# Fitting a minibinder to a response regulator receiver domain

The binder covers a patch where a largely greasy helical face meets loops carrying charged side chains. This surface belongs to a response regulator receiver domain-containing protein from Desulfacinum, and the binder, 94 residues long, lays two helices across it.

Target sequence: MEAVDQTREPAQPAGPLPRLDGCRMLLVDDEPNLLEVGEQLLSLQGIRALTASSGEEALEILRSTRPLPDCIILDLNMPGMGGAGCLREIIHAWPDLPVIVSTGYLETETRSRLLAMGAFDCVEKPYRFETVLDMARRALWVKQGSR

Starting binder: QIIEIEIDSNGRVKLRAESKGKTLIVVIEPKGEEVDEEEEEEREYALKTLIPFLEDVAELLDRMNDRSLKKLIKILLRYAKRNGFEMRVKVIIN

Backbone model:
Amino acid sequence: MEAVDQTREPAQPAGPLPRLDGCRMLLVDDEPNLLEVGEQLLSLQGIRALTASSGEEALEILRSTRPLPDCIILDLNMPGMGGAGCLREIIHAWPDLPVIVSTGYLETETRSRLLAMGAFDCVEKPYRFETVLDMARRALWVKQGSR
Amino acid sequence: QIIEIEIDSNGRVKLRAESKGKTLIVVIEPKGEEVDEEEEEEREYALKTLIPFLEDVAELLDRMNDRSLKKLIKILLRYAKRNGFEMRVKVIIN
Repeated sequence: MEAVDQTREPAQPAGPLPRLDGCRMLLVDDEPNLLEVGEQLLSLQGIRALTASSGEEALEILRSTRPLPDCIILDLNMPGMGGAGCLREIIHAWPDLPVIVSTGYLETETRSRLLAMGAFDCVEKPYRFETVLDMARRALWVKQGSR
Repeated sequence: QIIEIEIDSNGRVKLRAESKGKTLIVVIEPKGEEVDEEEEEEREYALKTLIPFLEDVAELLDRMNDRSLKKLIKILLRYAKRNGFEMRVKVIIN
């Protein structure tokens, strides 16, 4: 039983959330099993997954791939430039691209810092992919309803 | 769709998922001897990672063809083995 989310956050818009079929998502994580499972689960839901095993690879994909992904799932715990460095670069170069950040350690101060950097939302590892997809649906809903 | 997870006193995990005439049964057991505290923490983290993946697979059970299910199971079996678990999987078609 998962009781952690019984303390619900303030509601996002209450209307029906958009479907994700036909969307593109970029998964960035140095754990190959997460990328493999994620790619398969997304494909079953009609989502095109792009994968990157590092922040550097993710940035190269964003510079060279069109159309851009609709949403990015970015892990913080990676070698090299790391996830925070990658997040900073993404927010700077593509400010309208929603980024959902995952981390193995998510406390209130860390969450607040990531949101202040421009992350759309944060999730603590280990996570259910459905949780991240719900966040992605909200990110796309906000984008469709705003400018 | 029904997803049940049981953990016994020996750390054995059994997941049972049923949807539209398909039943997925997964049993996960620690392999080998008692390990030190640090290694035990790593195994617990791996198990906590593995269970949500299995729940995601179970939730999509009725929307998967056999090829996709086999591929996901293979990935998860590799993960379990690498992290000190034996995982056994049975799929029943009714």

All structures and outcomes here are computed, and none is measured. Each round makes replacements in the binder and compares the result with the working design, the best so far.

## What do D56->N and E59->F do?

Predicted affinity falls. On the binder's first helix, D56 and E59 both form salt bridges with target R128, and D56 also hydrogen-bonds to the backbone of target F129. The variant has no reliable modelled placement. Losing both negative charges is a plausible cause, and the starting design stays.

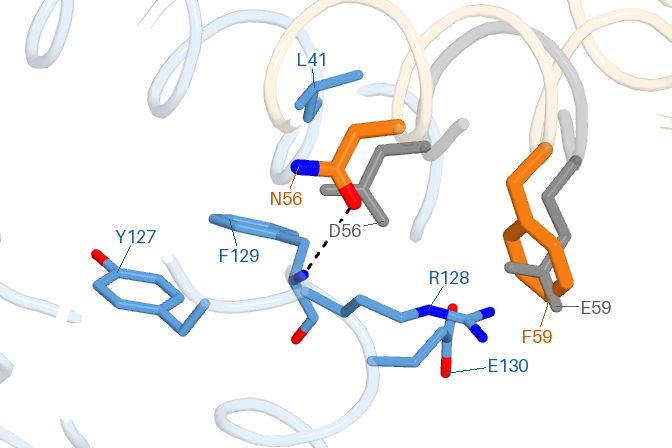
D56->N and E59->F near target L41, R128 and F129, with old side chains gray, new ones orange and target residues blue. Throughout, dashed lines are the polar contacts of just the one model drawn; the description keeps to bonds found in a majority of the models.

## How do Y45->E and E55->D fare?

The pair ranks far lower and is dropped. Binder Y45 only grazes target K125, while E55 rests against target R128. One replacement trades a ring for a charge and the other shortens an acid. With no dependable pose for the variant, the contacts cannot explain so large a fall.

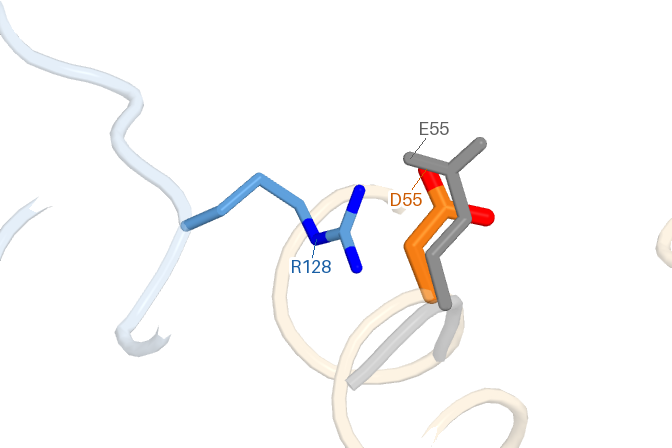
E55->D beside target R128.

## What comes of V57->I and I75->N?

This design is predicted to bind better. On the second helix, I75 lay against target E36; N75 hydrogen-bonds to target N33 and packs against N33, E36 and V37. An amide may suit this polar edge better than a hydrocarbon. Binder I57 brushes target L41, where valine had no lasting contact, though binder R78 loses its salt bridge to E36. Both replacements enter the working design.

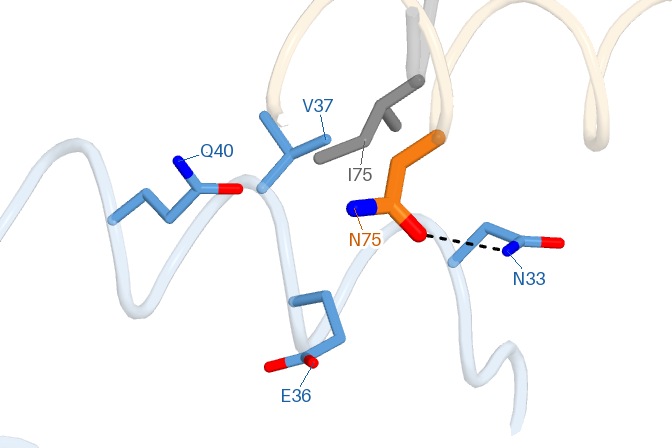
I75->N among target N33, E36, V37 and Q40.

## What happens with R63->S and L72->W?

Predicted affinity drops sharply, and neither is kept. Binder R63 only skims target L44, but L72 sits against target V37, Q40 and L41. Tryptophan may be too bulky there, although the variant yields no trustworthy pose in which to check.

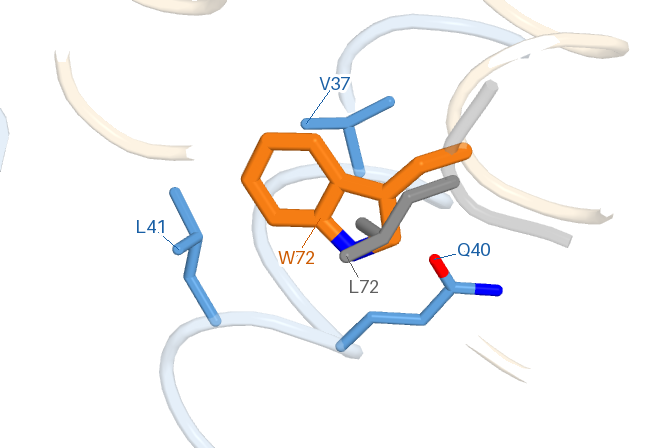
L72->W facing target V37, Q40 and L41.

## Where do P52->T and R82->K lead?

They are computed to be favorable, and both carry forward. Binder T52 touches the same target loop residues as proline did, P126, Y127 and R128, and binder D56 regains packing against R128. Removing a proline may relax the first helix. On the second, K82 keeps arginine's salt bridge to target E31 but gives up its hydrogen bond to target N33. The contacts do not reveal which replacement matters more.

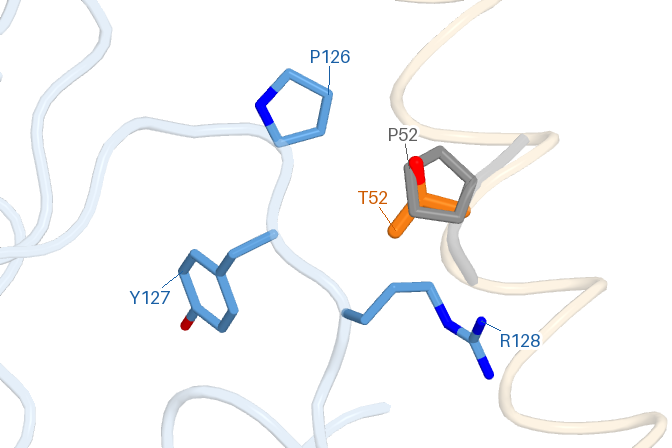
P52->T against target P126, Y127 and R128.

## What follows from R63->Y and M64->Y?

The variant ranks lower, so the working design stands. At the end of the first helix and in the following loop, the tyrosines meet target L44 much as the old residues did. Farther along, binder L72 loses target L41 and binder N75 loses target V37, suggesting that the rings nudge the second helix out of place.

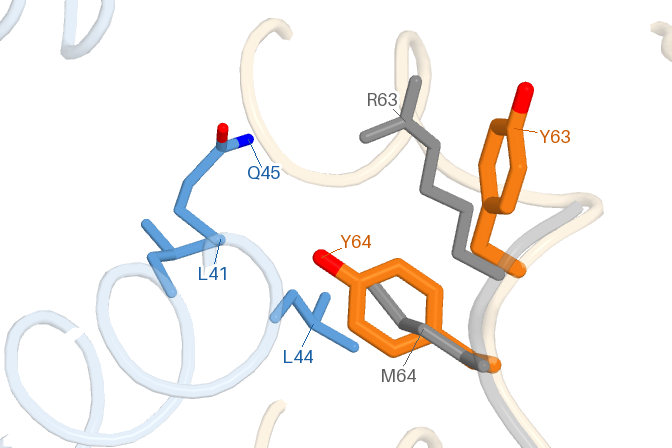
R63->Y and M64->Y near target L41, L44 and Q45.

## What is the effect of T52->F and K71->S?

The ranking barely moves, and neither is adopted. Binder F52 covers the same target residues as threonine, P126 through R128, so extra bulk brings no evident benefit. Binder S71 hydrogen-bonds to target Q40, where lysine packed. Elsewhere, binder E55 gains a salt bridge to R128 while N75 loses a hydrogen bond to target E36.

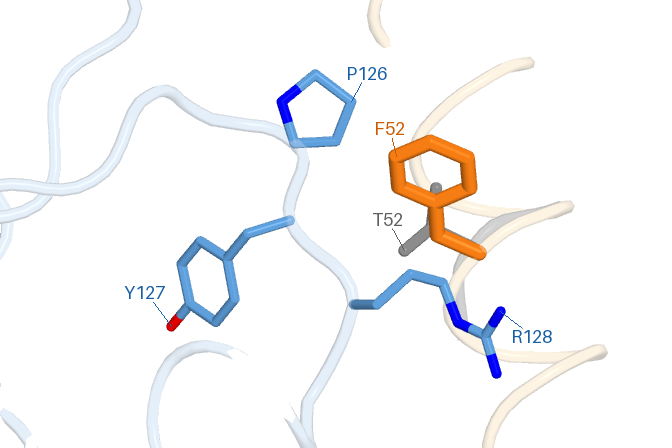
T52->F beside target P126, Y127 and R128.

## How do S68->Q and L72->A play out?

Predicted affinity rises, and the pair joins the working design. Binder S68 hardly reached target Q40, and L72 packed against target V37, Q40 and L41. Now Q68 and A72 both hydrogen-bond to Q40 through their backbones, and binder K71 gains a salt bridge to target E36. A small residue at 72 may let the helix settle closer, which would also fit the fall seen with tryptophan, though alanine is never tested alone.

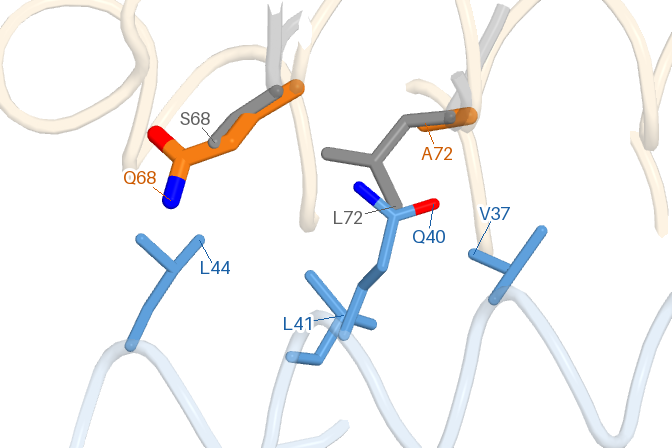
L72->A and S68->Q near target V37, Q40, L41 and L44.

## What about D56->E and K82->R?

Predicted binding is about level, so the working design is unchanged. Binder E56 preserves the salt bridge to target R128 and the hydrogen bond to the F129 backbone, and also reaches target L41. Binder R82 still pairs with target E31 and recovers its bond to N33. Charge seems to matter more than length at these positions.

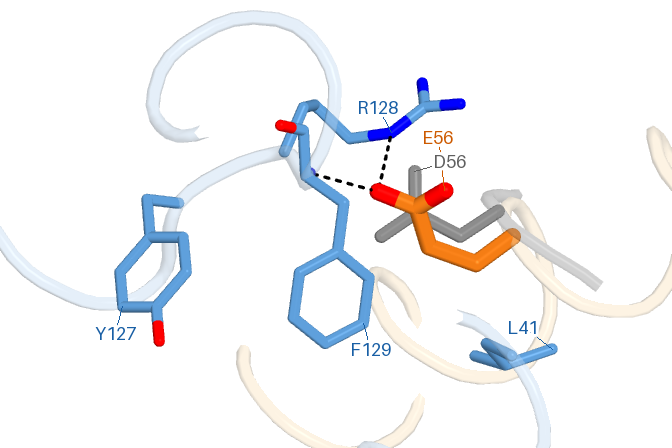
D56->E with target L41, Y127, R128 and F129.

## Where do Y45->K and F53->V land?

They rank about the same and are not retained. Binder Y45 by now hydrogen-bonds to target K125 and packs on K125 and P126, while lysine makes no steady contact. Binder F53 covers target L34, V37 and L41; valine only brushes the first two. Binder L60 picks up L41, perhaps compensating, but the contacts do not fully explain this tolerance.

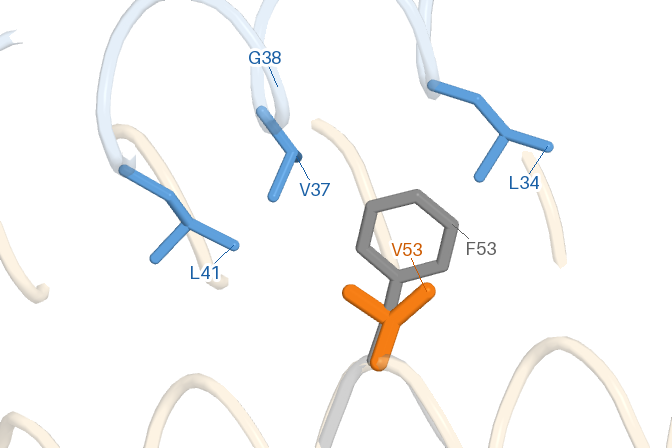
F53->V opposite target L34, V37, G38 and L41.

## What do Q68->N and Y79->A bring?

The design is predicted to bind far worse and is set aside. Binder N68 keeps the backbone hydrogen bond to target Q40. On the second helix, Y79 spanned target E31 and L34, whereas alanine reaches only L34. Binder T49 also loses L34, and N75 its hydrogen bond to target N33. Removing the ring probably loosens this corner.

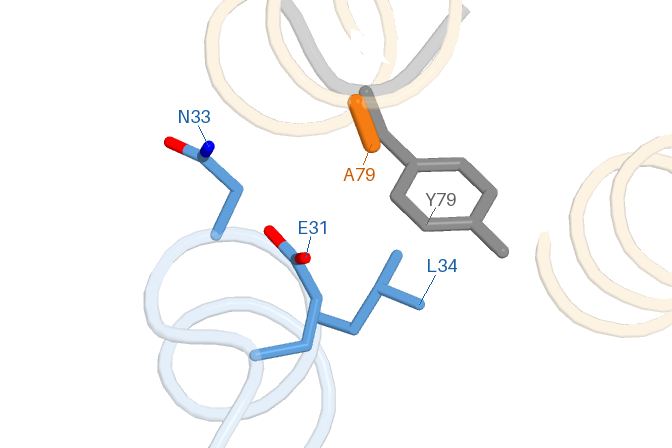
Y79->A near target E31, N33 and L34.

## And A72->P with Y79->A?

This combination is expected to hurt badly, and it is discarded. Binder P72 packs on target V37, but the backbone bonds from positions 68 and 72 to target Q40 vanish, perhaps because proline distorts the helix. A79 merely grazes target N33 and L34, losing tyrosine's hold on E31. Large falls in both rounds with Y79->A implicate the missing ring without isolating it.

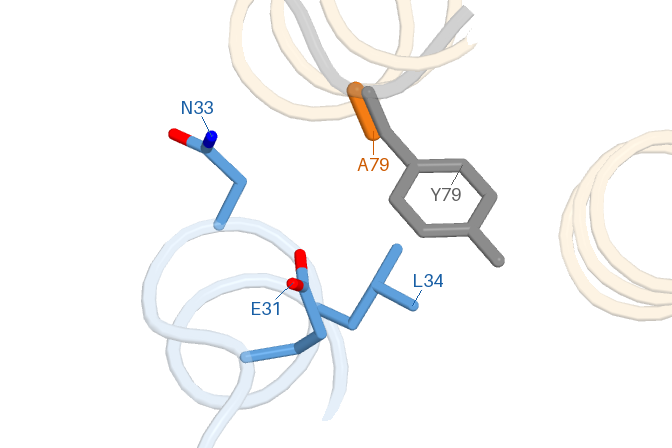
Y79->A alongside target E31, N33 and L34.

## What changes with K48->R and K71->R?

Predicted affinity holds steady, and the lysines stay. Binder R48 lies against target P126 as lysine did. Binder R71 keeps the packing on target Q40 and the salt bridge to E36, adding another to target E39. That extra pairing may be worth little if it is exposed to water.

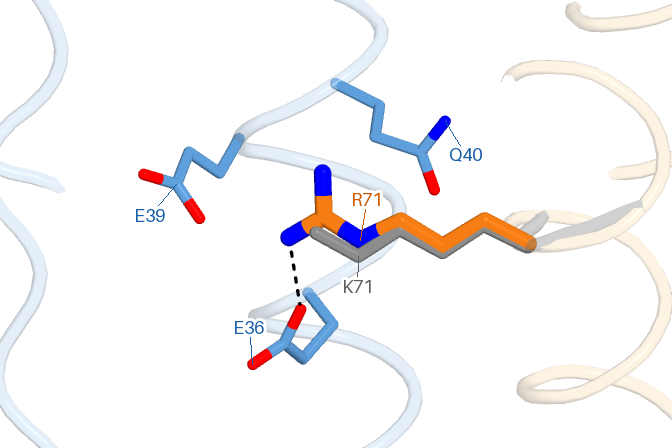
K71->R with target E36, E39 and Q40.

## How do Y45->F and L60->N compare?

The result is a near tie, leaving the working design in place. Without the hydroxyl, binder F45 loses the hydrogen bond to target K125 but still packs on K125 and P126. Binder N60 touches target L44 as leucine did. Neither the hydroxyl nor the leucine appears essential.

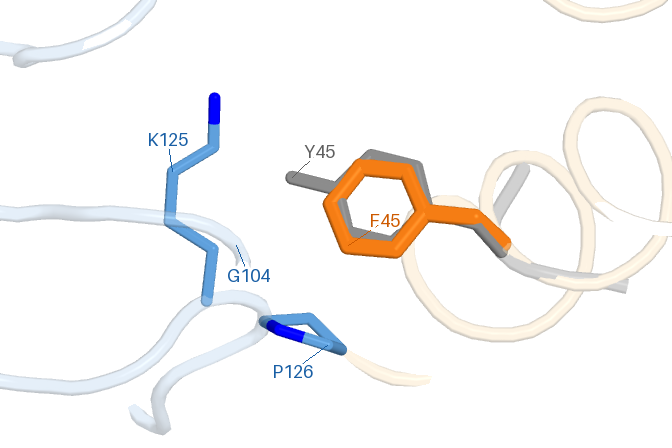
Y45->F near target G104, K125 and P126.

## What results from K48->P and N75->E?

The pair is computed to be unfavorable and is not kept. Binder P48 still touches target P126, and E75 retains asparagine's contacts with target N33, E36 and V37. However, binder Y45 loses P126, Q68 its bond to target Q40, and R78 its packing on N33. Proline may disturb the first helix, or E75 may be repelled by target E36.

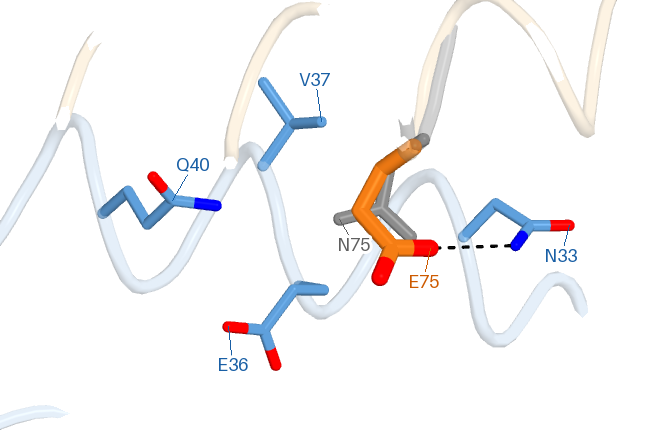
N75->E among target N33, E36, V37 and Q40.

## The design and its target

The best design carries P52->T, V57->I, S68->Q, L72->A, I75->N and R82->K. It ranks far higher than the start, and its interface is predicted with confidence.

Final binder: QIIEIEIDSNGRVKLRAESKGKTLIVVIEPKGEEVDEEEEEEREYALKTLITFLEDIAELLDRMNDRQLKKAIKNLLRYAKKNGFEMRVKVIIN

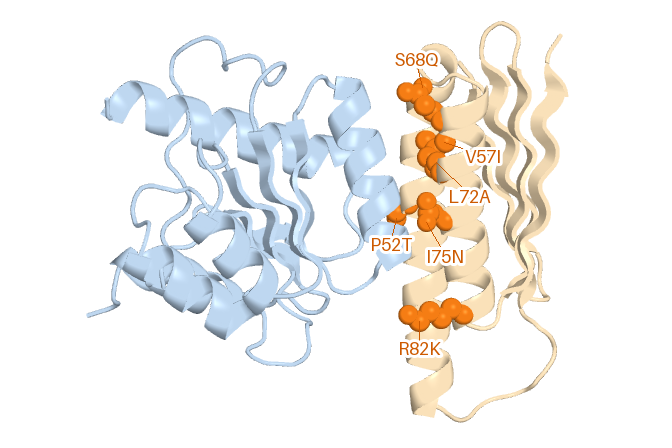
The whole final complex, with the target pale blue, the binder pale orange and side chains that differ from the start as orange spheres.

On the binder's first helix, the predictions favor acids at 56 and 59 facing target R128, with either aspartate or glutamate at 56. Position 52 lies on the target's P126 loop and accepts threonine or phenylalanine. Position 53 covers target L34, V37 and L41, though a smaller hydrophobic residue appears tolerated.

On the second helix, they favor alanine at 72 with glutamine at 68 beside target Q40, a neutral amide at 75 for N33, tyrosine at 79 over E31 and L34, and a positive charge at 82 for E31.

Because replacements come in pairs, the warnings are provisional. The predictions argue against removing both acids at 56 and 59, tryptophan or proline at 72, alanine at 79, tyrosines at both 63 and 64, Y45->E with E55->D, and K48->P with N75->E.